# Side-chain changes in a nanobody against PatD

The target is the heterocyst frequency control protein PatD from Cyanophyceae.

Target sequence: MLSRYQQRYQEFAQLLEGLQLQAANSVLAGGKLRQSVQQAQQFFGQQLLTLDSSDLSPVQEAQIRAYQTEISKQLQLLGMDVRFLQAARAQATATNRQTQLKSRIETLLSYCNTIVELA

Starting nanobody, numbered sequentially: QVQLQESGGGLVQAGGSLRLSCAASGSISSFQFMDWDRQAPGKQRELVATINSLGVTRYADSVKGRFTISRDNAKNTVYLQMNSLKPEDTAVYYCNAIKSLGGGTDEEYWGQGTQVTVSS

Predicted starting complex, target first:
Amino acid sequence: MLSRYQQRYQEFAQLLEGLQLQAANSVLAGGKLRQSVQQAQQFFGQQLLTLDSSDLSPVQEAQIRAYQTEISKQLQLLGMDVRFLQAARAQATATNRQTQLKSRIETLLSYCNTIVELA
Amino acid sequence: QVQLQESGGGLVQAGGSLRLSCAASGSISSFQFMDWDRQAPGKQRELVATINSLGVTRYADSVKGRFTISRDNAKNTVYLQMNSLKPEDTAVYYCNAIKSLGGGTDEEYWGQGTQVTVSS
Repeated sequence: MLSRYQQRYQEFAQLLEGLQLQAANSVLAGGKLRQSVQQAQQFFGQQLLTLDSSDLSPVQEAQIRAYQTEISKQLQLLGMDVRFLQAARAQATATNRQTQLKSRIETLLSYCNTIVELA
Repeated sequence: QVQLQESGGGLVQAGGSLRLSCAASGSISSFQFMDWDRQAPGKQRELVATINSLGVTRYADSVKGRFTISRDNAKNTVYLQMNSLKPEDTAVYYCNAIKSLGGGTDEEYWGQGTQVTVSS
């Protein structure tokens, strides 16, 4: 049986995996990818940062809060990656920016897995 | 309908500095991104700096460490501080704003551009 933290962060990971597929698929329109990032940002702020932490030990809470701070920063940078990818005109520039975008999604997924293990 | 007007361009010696301004006719607080793009003669337009509604910034590698984007929501203005200018920075600089409408649709606003010329 999964805790509320495990369940919500697994839902978030599914959103990020969807983004990962969109990022790998260069046929997607720019507005669609930006909207999906905004949805992930909204889910994090509305569903994850609002989770009740009263059952966590002080050590668990401190560790999870540190990862939440980093996730928040990485989600904002993810939006910037999408903006820069959509503005790329040269193929080499687009490839570099796509790689950066994919790497950031992998980092976010890693943070989600860590929170699931800590909870 | 928001209108964007760039100013602050001009001729400057290599190594010099310029500060560009982009004044908006309305509130900029709702825009997801505000950007500076540039287009040199014979080249494609490129995004050089962006700032989101929370003040988080990102830069193209070619200007990183030399250019700084900032915003002042009270004045509805975005700035680009350009230091250590190079002849390669010579371009028309455009202000751009992006508002998300939902449903995968974005609304994009552009200024008319301001010329920056860096002499060697």

Every structure here is predicted, and every effect comes from a computed assessment of the interface rather than a measurement.

## Variant 1: F33L, G102R, D106E

The starting nanobody is our first template, the best design so far. Its Phe33 rests against target Met80 and Arg83, its Asp106 pairs with target Arg34, and its Gly102 has no steady partner.

Predicted affinity is essentially unchanged, so the template stays. Binder Leu33 and Glu106 keep the old contacts while Arg102 finds none, which probably explains the tie.

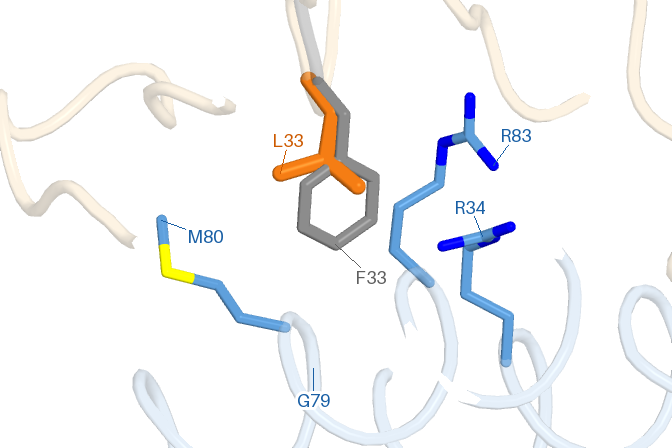
F33L, with the old side chain gray, the new one orange, and target Arg34, Gly79, Met80 and Arg83 blue. These views use one predicted model apiece and draw its polar contacts as dashes; the description keeps to bonds found in a majority of the models.

## Variant 2: V56P, R58M, S100E, D106G

Binder Val56 touches target Met80, and binder Arg58 forms a salt bridge with target Asp81. The binder's Ser100 and Asp106 engage target Gln38 and Arg34, respectively.

The result is a large predicted loss, and the changes are dropped. No reliable binding geometry emerges, so contacts cannot tell us which change is responsible.

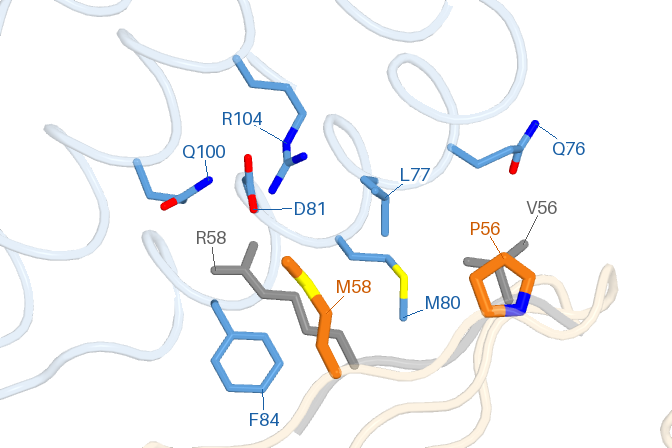
R58M and V56P beside target Gln76, Met80, Asp81 and Phe84.

## Variant 3: D35F, R58W

Both changes replace salt-bridging residues: binder Asp35 pairs with target Arg83, and binder Arg58 with target Asp81.

This variant is expected to hurt badly and is discarded. The nanobody cannot be placed with confidence, plausibly because two bulky rings replace two charged anchors.

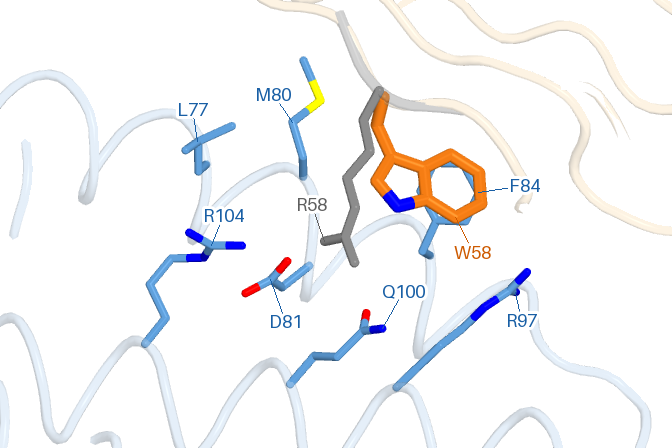
R58W laid onto the template's pose, near target Met80, Asp81 and Phe84.

## Variant 4: V56L, R58M

Binder Val56 and Arg58 both lean on target Met80. Besides its salt bridge, the arginine hydrogen-bonds to target Gln100 and lies near the like-charged target Arg104.

The pair is expected to enhance affinity greatly and enters the template. Binder Leu56 meets target Gln76, Met58 spreads across target Leu77, Met80, Asp81, Phe84 and Arg97, and binder Tyr59 gains a backbone hydrogen bond with target Arg97. Methionine probably suits this partly nonpolar patch and relieves charge repulsion, although it was not enough in variant 2.

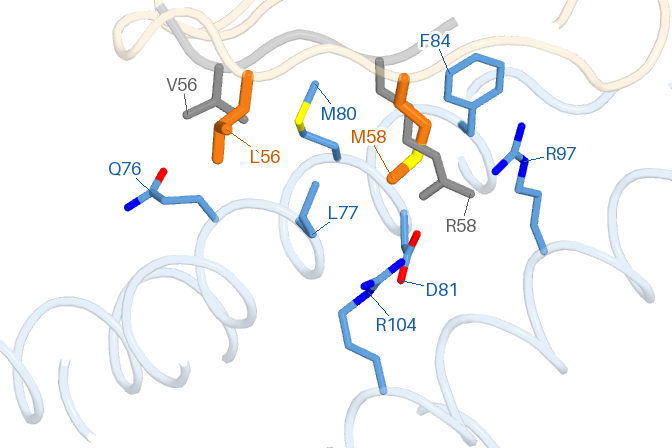
R58M and V56L among target Gln76, Leu77, Met80, Phe84 and Arg104.

## Variant 5: N52S, T105R, D106E

In the template, Asn52 touches target Met80, Thr105 has no stable contact, and Asp106 pairs with target Arg34.

A predicted gain carries all three changes forward. Binder Ser52 and Ser53 hydrogen-bond to target Gln76, and binder Gln32 to target Gln41. The longer Glu106 reaches both target Arg34 and Arg83, while Arg105 only grazes target Gln38. The added polar contacts may account for the gain.

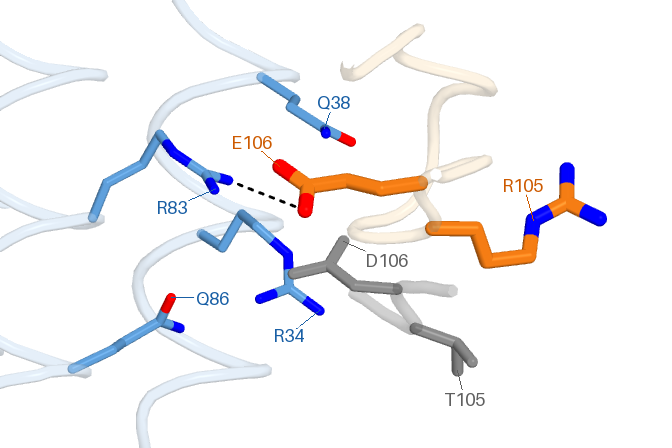
D106E and T105R with target Arg34, Gln38 and Arg83.

## Variant 6: Y59F, G104I

Both old residues make backbone hydrogen bonds: binder Tyr59 with target Arg97, and Gly104, in CDR3, with target Arg34 and Gln38.

The changes are expected to reduce affinity and are left behind. Binder Phe59 keeps its bond, but Ile104 instead lies against target Gln35 and Gln39, and binder Glu106 loses target Arg83. A disturbed CDR3 seems the likelier cause.

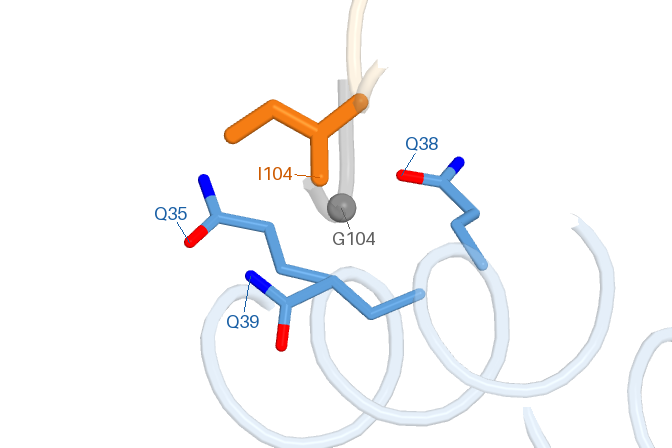
G104I near target Gln35, Gln38 and Gln39, with the old binder laid onto the new pose.

## Variant 7: F33D, G102Y, G104H

Binder Phe33 covers target Gly79, Met80 and Arg83. In CDR3, Gly102 brushes target Gln38, while Gly104 makes its backbone bonds.

This combination is expected to hurt, so the template stands. Binder Asp33 pairs with target Arg83, and Tyr102 meets target Gln41, Gln42 and Gly45. These additions apparently fail to repay the lost packing at binder position 33 and the lost bonds at 104.

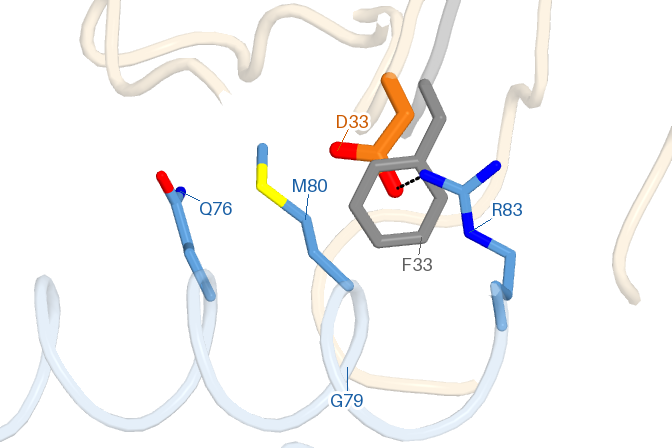
F33D beside target Gln76, Gly79, Met80 and Arg83.

## Variant 8: F33Y, G102P, G103R, G104A

Binder Phe33, over target Met80, acquires a hydroxyl. Three CDR3 glycines near target Gln38 are also replaced.

Together these changes are expected to help, and they join the template. Binder Tyr33 keeps the ring's packing and adds hydrogen bonds to target Gln41 and the backbone of target Gln76. Binder Ser100, Leu101 and Ala104 bond to target Gln42, and binder Glu108 pairs with target Arg34, though Glu106 gives up target Arg83. The new Pro102 and Arg103 make little contact, but replacing glycines may steady the loop.

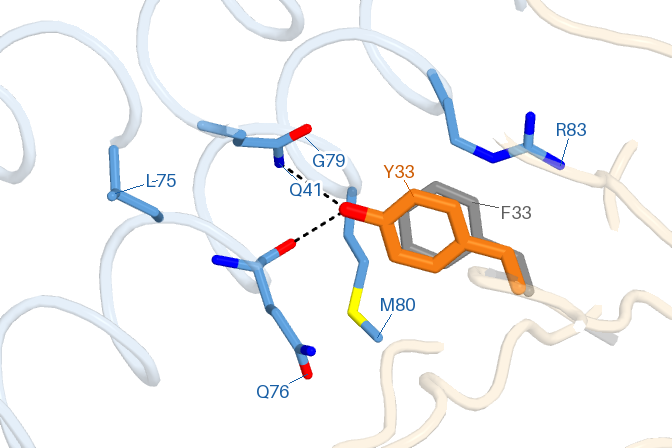
F33Y with target Gln41, Gln76, Gly79, Met80 and Arg83.

## Variant 9: S53D, I98R

Binder Ser53 hydrogen-bonds to target Gln76, and binder Ile98 lies against target Arg83.

The outcome is a predicted loss, and neither change is kept. Binder Asp53 preserves the bond, but Arg98 puts a positive charge beside target Arg83, and binder Glu108 loses its salt bridge. Repulsion is a likely contributor.

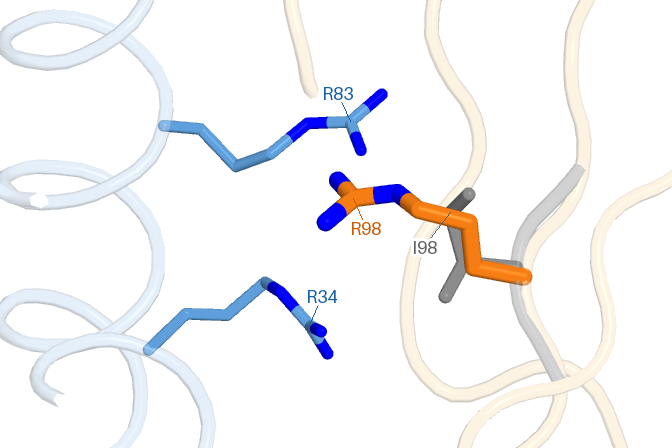
I98R near target Arg34 and Arg83.

## Variant 10: Y33F, M58I

Binder Tyr33 bonds to target Gln41 and Gln76, while binder Met58 contacts target Met80, Asp81 and Phe84.

The pair is expected to reduce affinity sharply and is set aside. Binder Phe33 still packs but loses the hydrogen bonds, and Ile58 trades target Asp81 for Leu77. Either the missing hydroxyl or isoleucine's branched shape could be responsible.

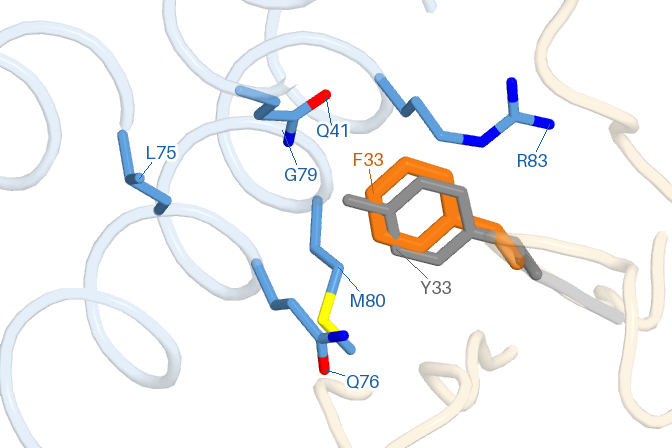
Y33F beside target Gln41, Gln76, Met80 and Arg83.

## Variant 11: I98S, E108P

Binder Ile98 rests on target Arg83, and binder Glu108 pairs with target Arg34.

A large predicted loss leaves the template in place. Binder Ser98 hydrogen-bonds to target Arg83, but Pro108 has no partner, and binder Gln32, Ser100 and Leu101 lose their bonds to target Gln41 and Gln42. Such widespread effects suggest that CDR3 shifts.

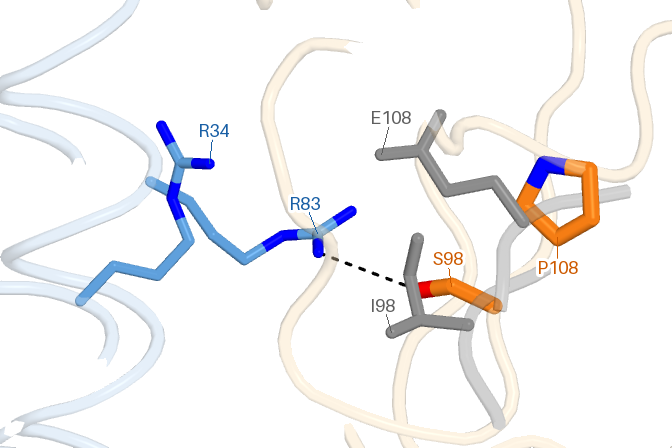
I98S and E108P with target Arg34 and Arg83.

## Variant 12: S52Y, L101F

Binder Ser52 bonds to target Gln76, and the backbone of binder Leu101 to target Gln42.

These changes are expected to hurt severely and are not retained. The prediction settles on no dependable pose; perhaps tyrosine is too large for the serine's place.

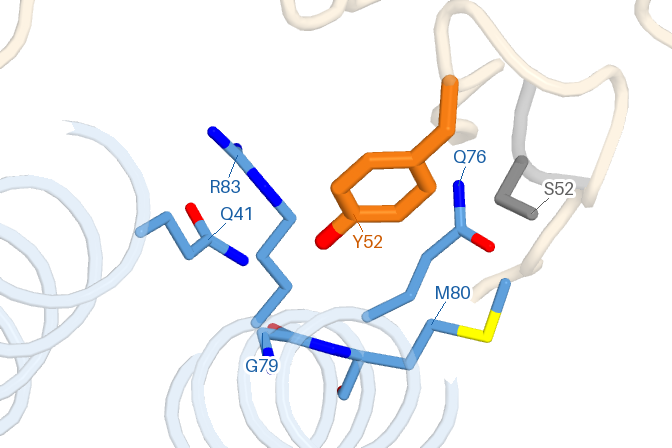
S52Y near target Gln41, Gln76, Gly79 and Met80.

## Variant 13: S52A, S53L, L56R, I98V

Both binder serines bond to target Gln76. Binder Leu56 now contacts target Lys73 and Leu77, and Ile98 contacts target Arg83.

The predicted loss is large, and the template is unchanged. Both serine bonds vanish, binder Arg56 sits near the positive target Lys73, and Val98 scarcely reaches target Arg83. Each of these could contribute.

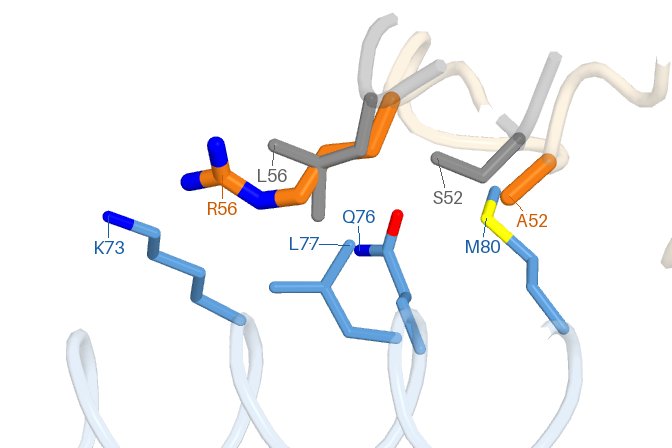
L56R and S52A with target Lys73, Gln76, Leu77 and Met80.

## Variant 14: Y33E, R105S

Binder Tyr33 packs over target Met80 and bonds to target Gln41 and Gln76, whereas binder Arg105 just skims target Gln38.

No appreciable change in affinity is predicted, and we keep the template. Binder Glu33 forms salt bridges with target Arg34 and Arg83, while binder Glu108 loses its own and Ser105 stays peripheral. Charge pairing may compensate for the ring here, although the shorter aspartate accompanied a predicted loss in variant 7.

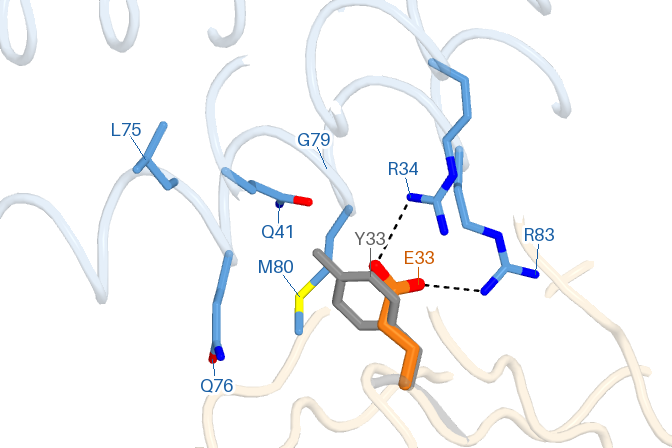
Y33E among target Arg34, Gln41, Met80 and Arg83.

## Variant 15: S52F, N96L, P102T

Binder Ser52 bonds to target Gln76, while binder Asn96 and Pro102 lightly touch target Arg83 and Gln42, respectively.

The set is expected to reduce affinity greatly and is dropped. There is no trustworthy pose to inspect, but bulk at binder position 52 is again a suspect.

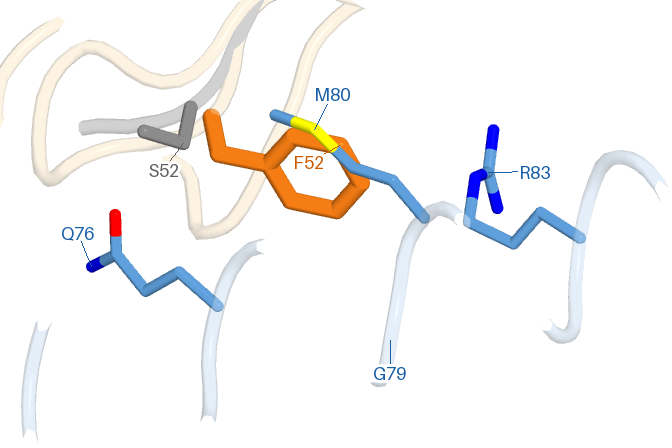
S52F laid onto the template's pose, beside target Gln76, Gly79, Met80 and Arg83.

## Variant 16: D35N, S52F, S53N, E106R

Binder Asp35 and Glu106 pair with target Arg83 and Arg34, respectively, and both serines bond to target Gln76.

This brings a large predicted loss, so nothing is adopted. The binding geometry is uncertain. Removing two acidic partners and crowding binder position 52 are both plausible causes.

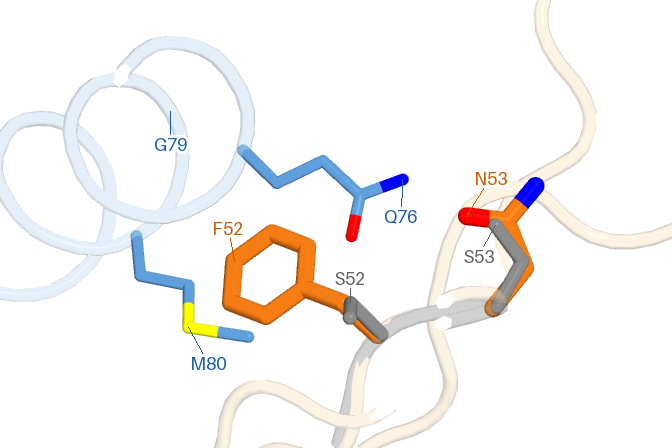
S52F and S53N laid onto the template's pose, near target Gln76, Gly79 and Met80.

## What PatD wants from a binder

The best design is variant 8, a large predicted gain over the start. It carries F33Y, N52S, V56L, R58M, G102P, G103R, G104A, T105R and D106E.

Final sequence: QVQLQESGGGLVQAGGSLRLSCAASGSISSFQYMDWDRQAPGKQRELVATISSLGLTMYADSVKGRFTISRDNAKNTVYLQMNSLKPEDTAVYYCNAIKSLPRAREEEYWGQGTQVTVSS

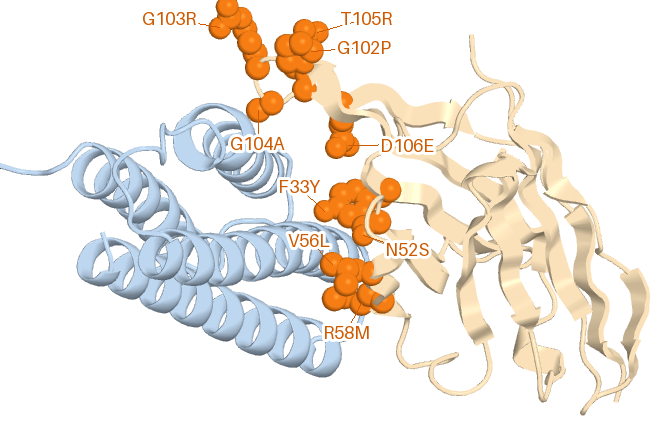
The final complex, with the target pale blue, the binder pale orange and the changed side chains as orange spheres.

Because changes came in groups, preferences at single positions are inferences. The predictions favor nonpolar side chains along target Leu77, Met80 and Phe84, particularly binder Leu56 and Met58, supported by Leu47 and Thr50. They favor small hydrogen-bonding residues at binder positions 52 and 53, facing target Gln76.

Around target Arg34 and Arg83, they favor acids at binder positions 35, 106 and 108, with isoleucine at 98. Tyrosine at binder position 33 combines packing with hydrogen bonds, though glutamate appears tolerable. CDR3 fares best in the predictions when Ser100, Leu101 and Ala104 can bond to target Gln42.

The predictions argue against aromatic residues at binder position 52, bulky ones at 104, positive charges at 56 or 98, and removal of the acids that face the target's arginines.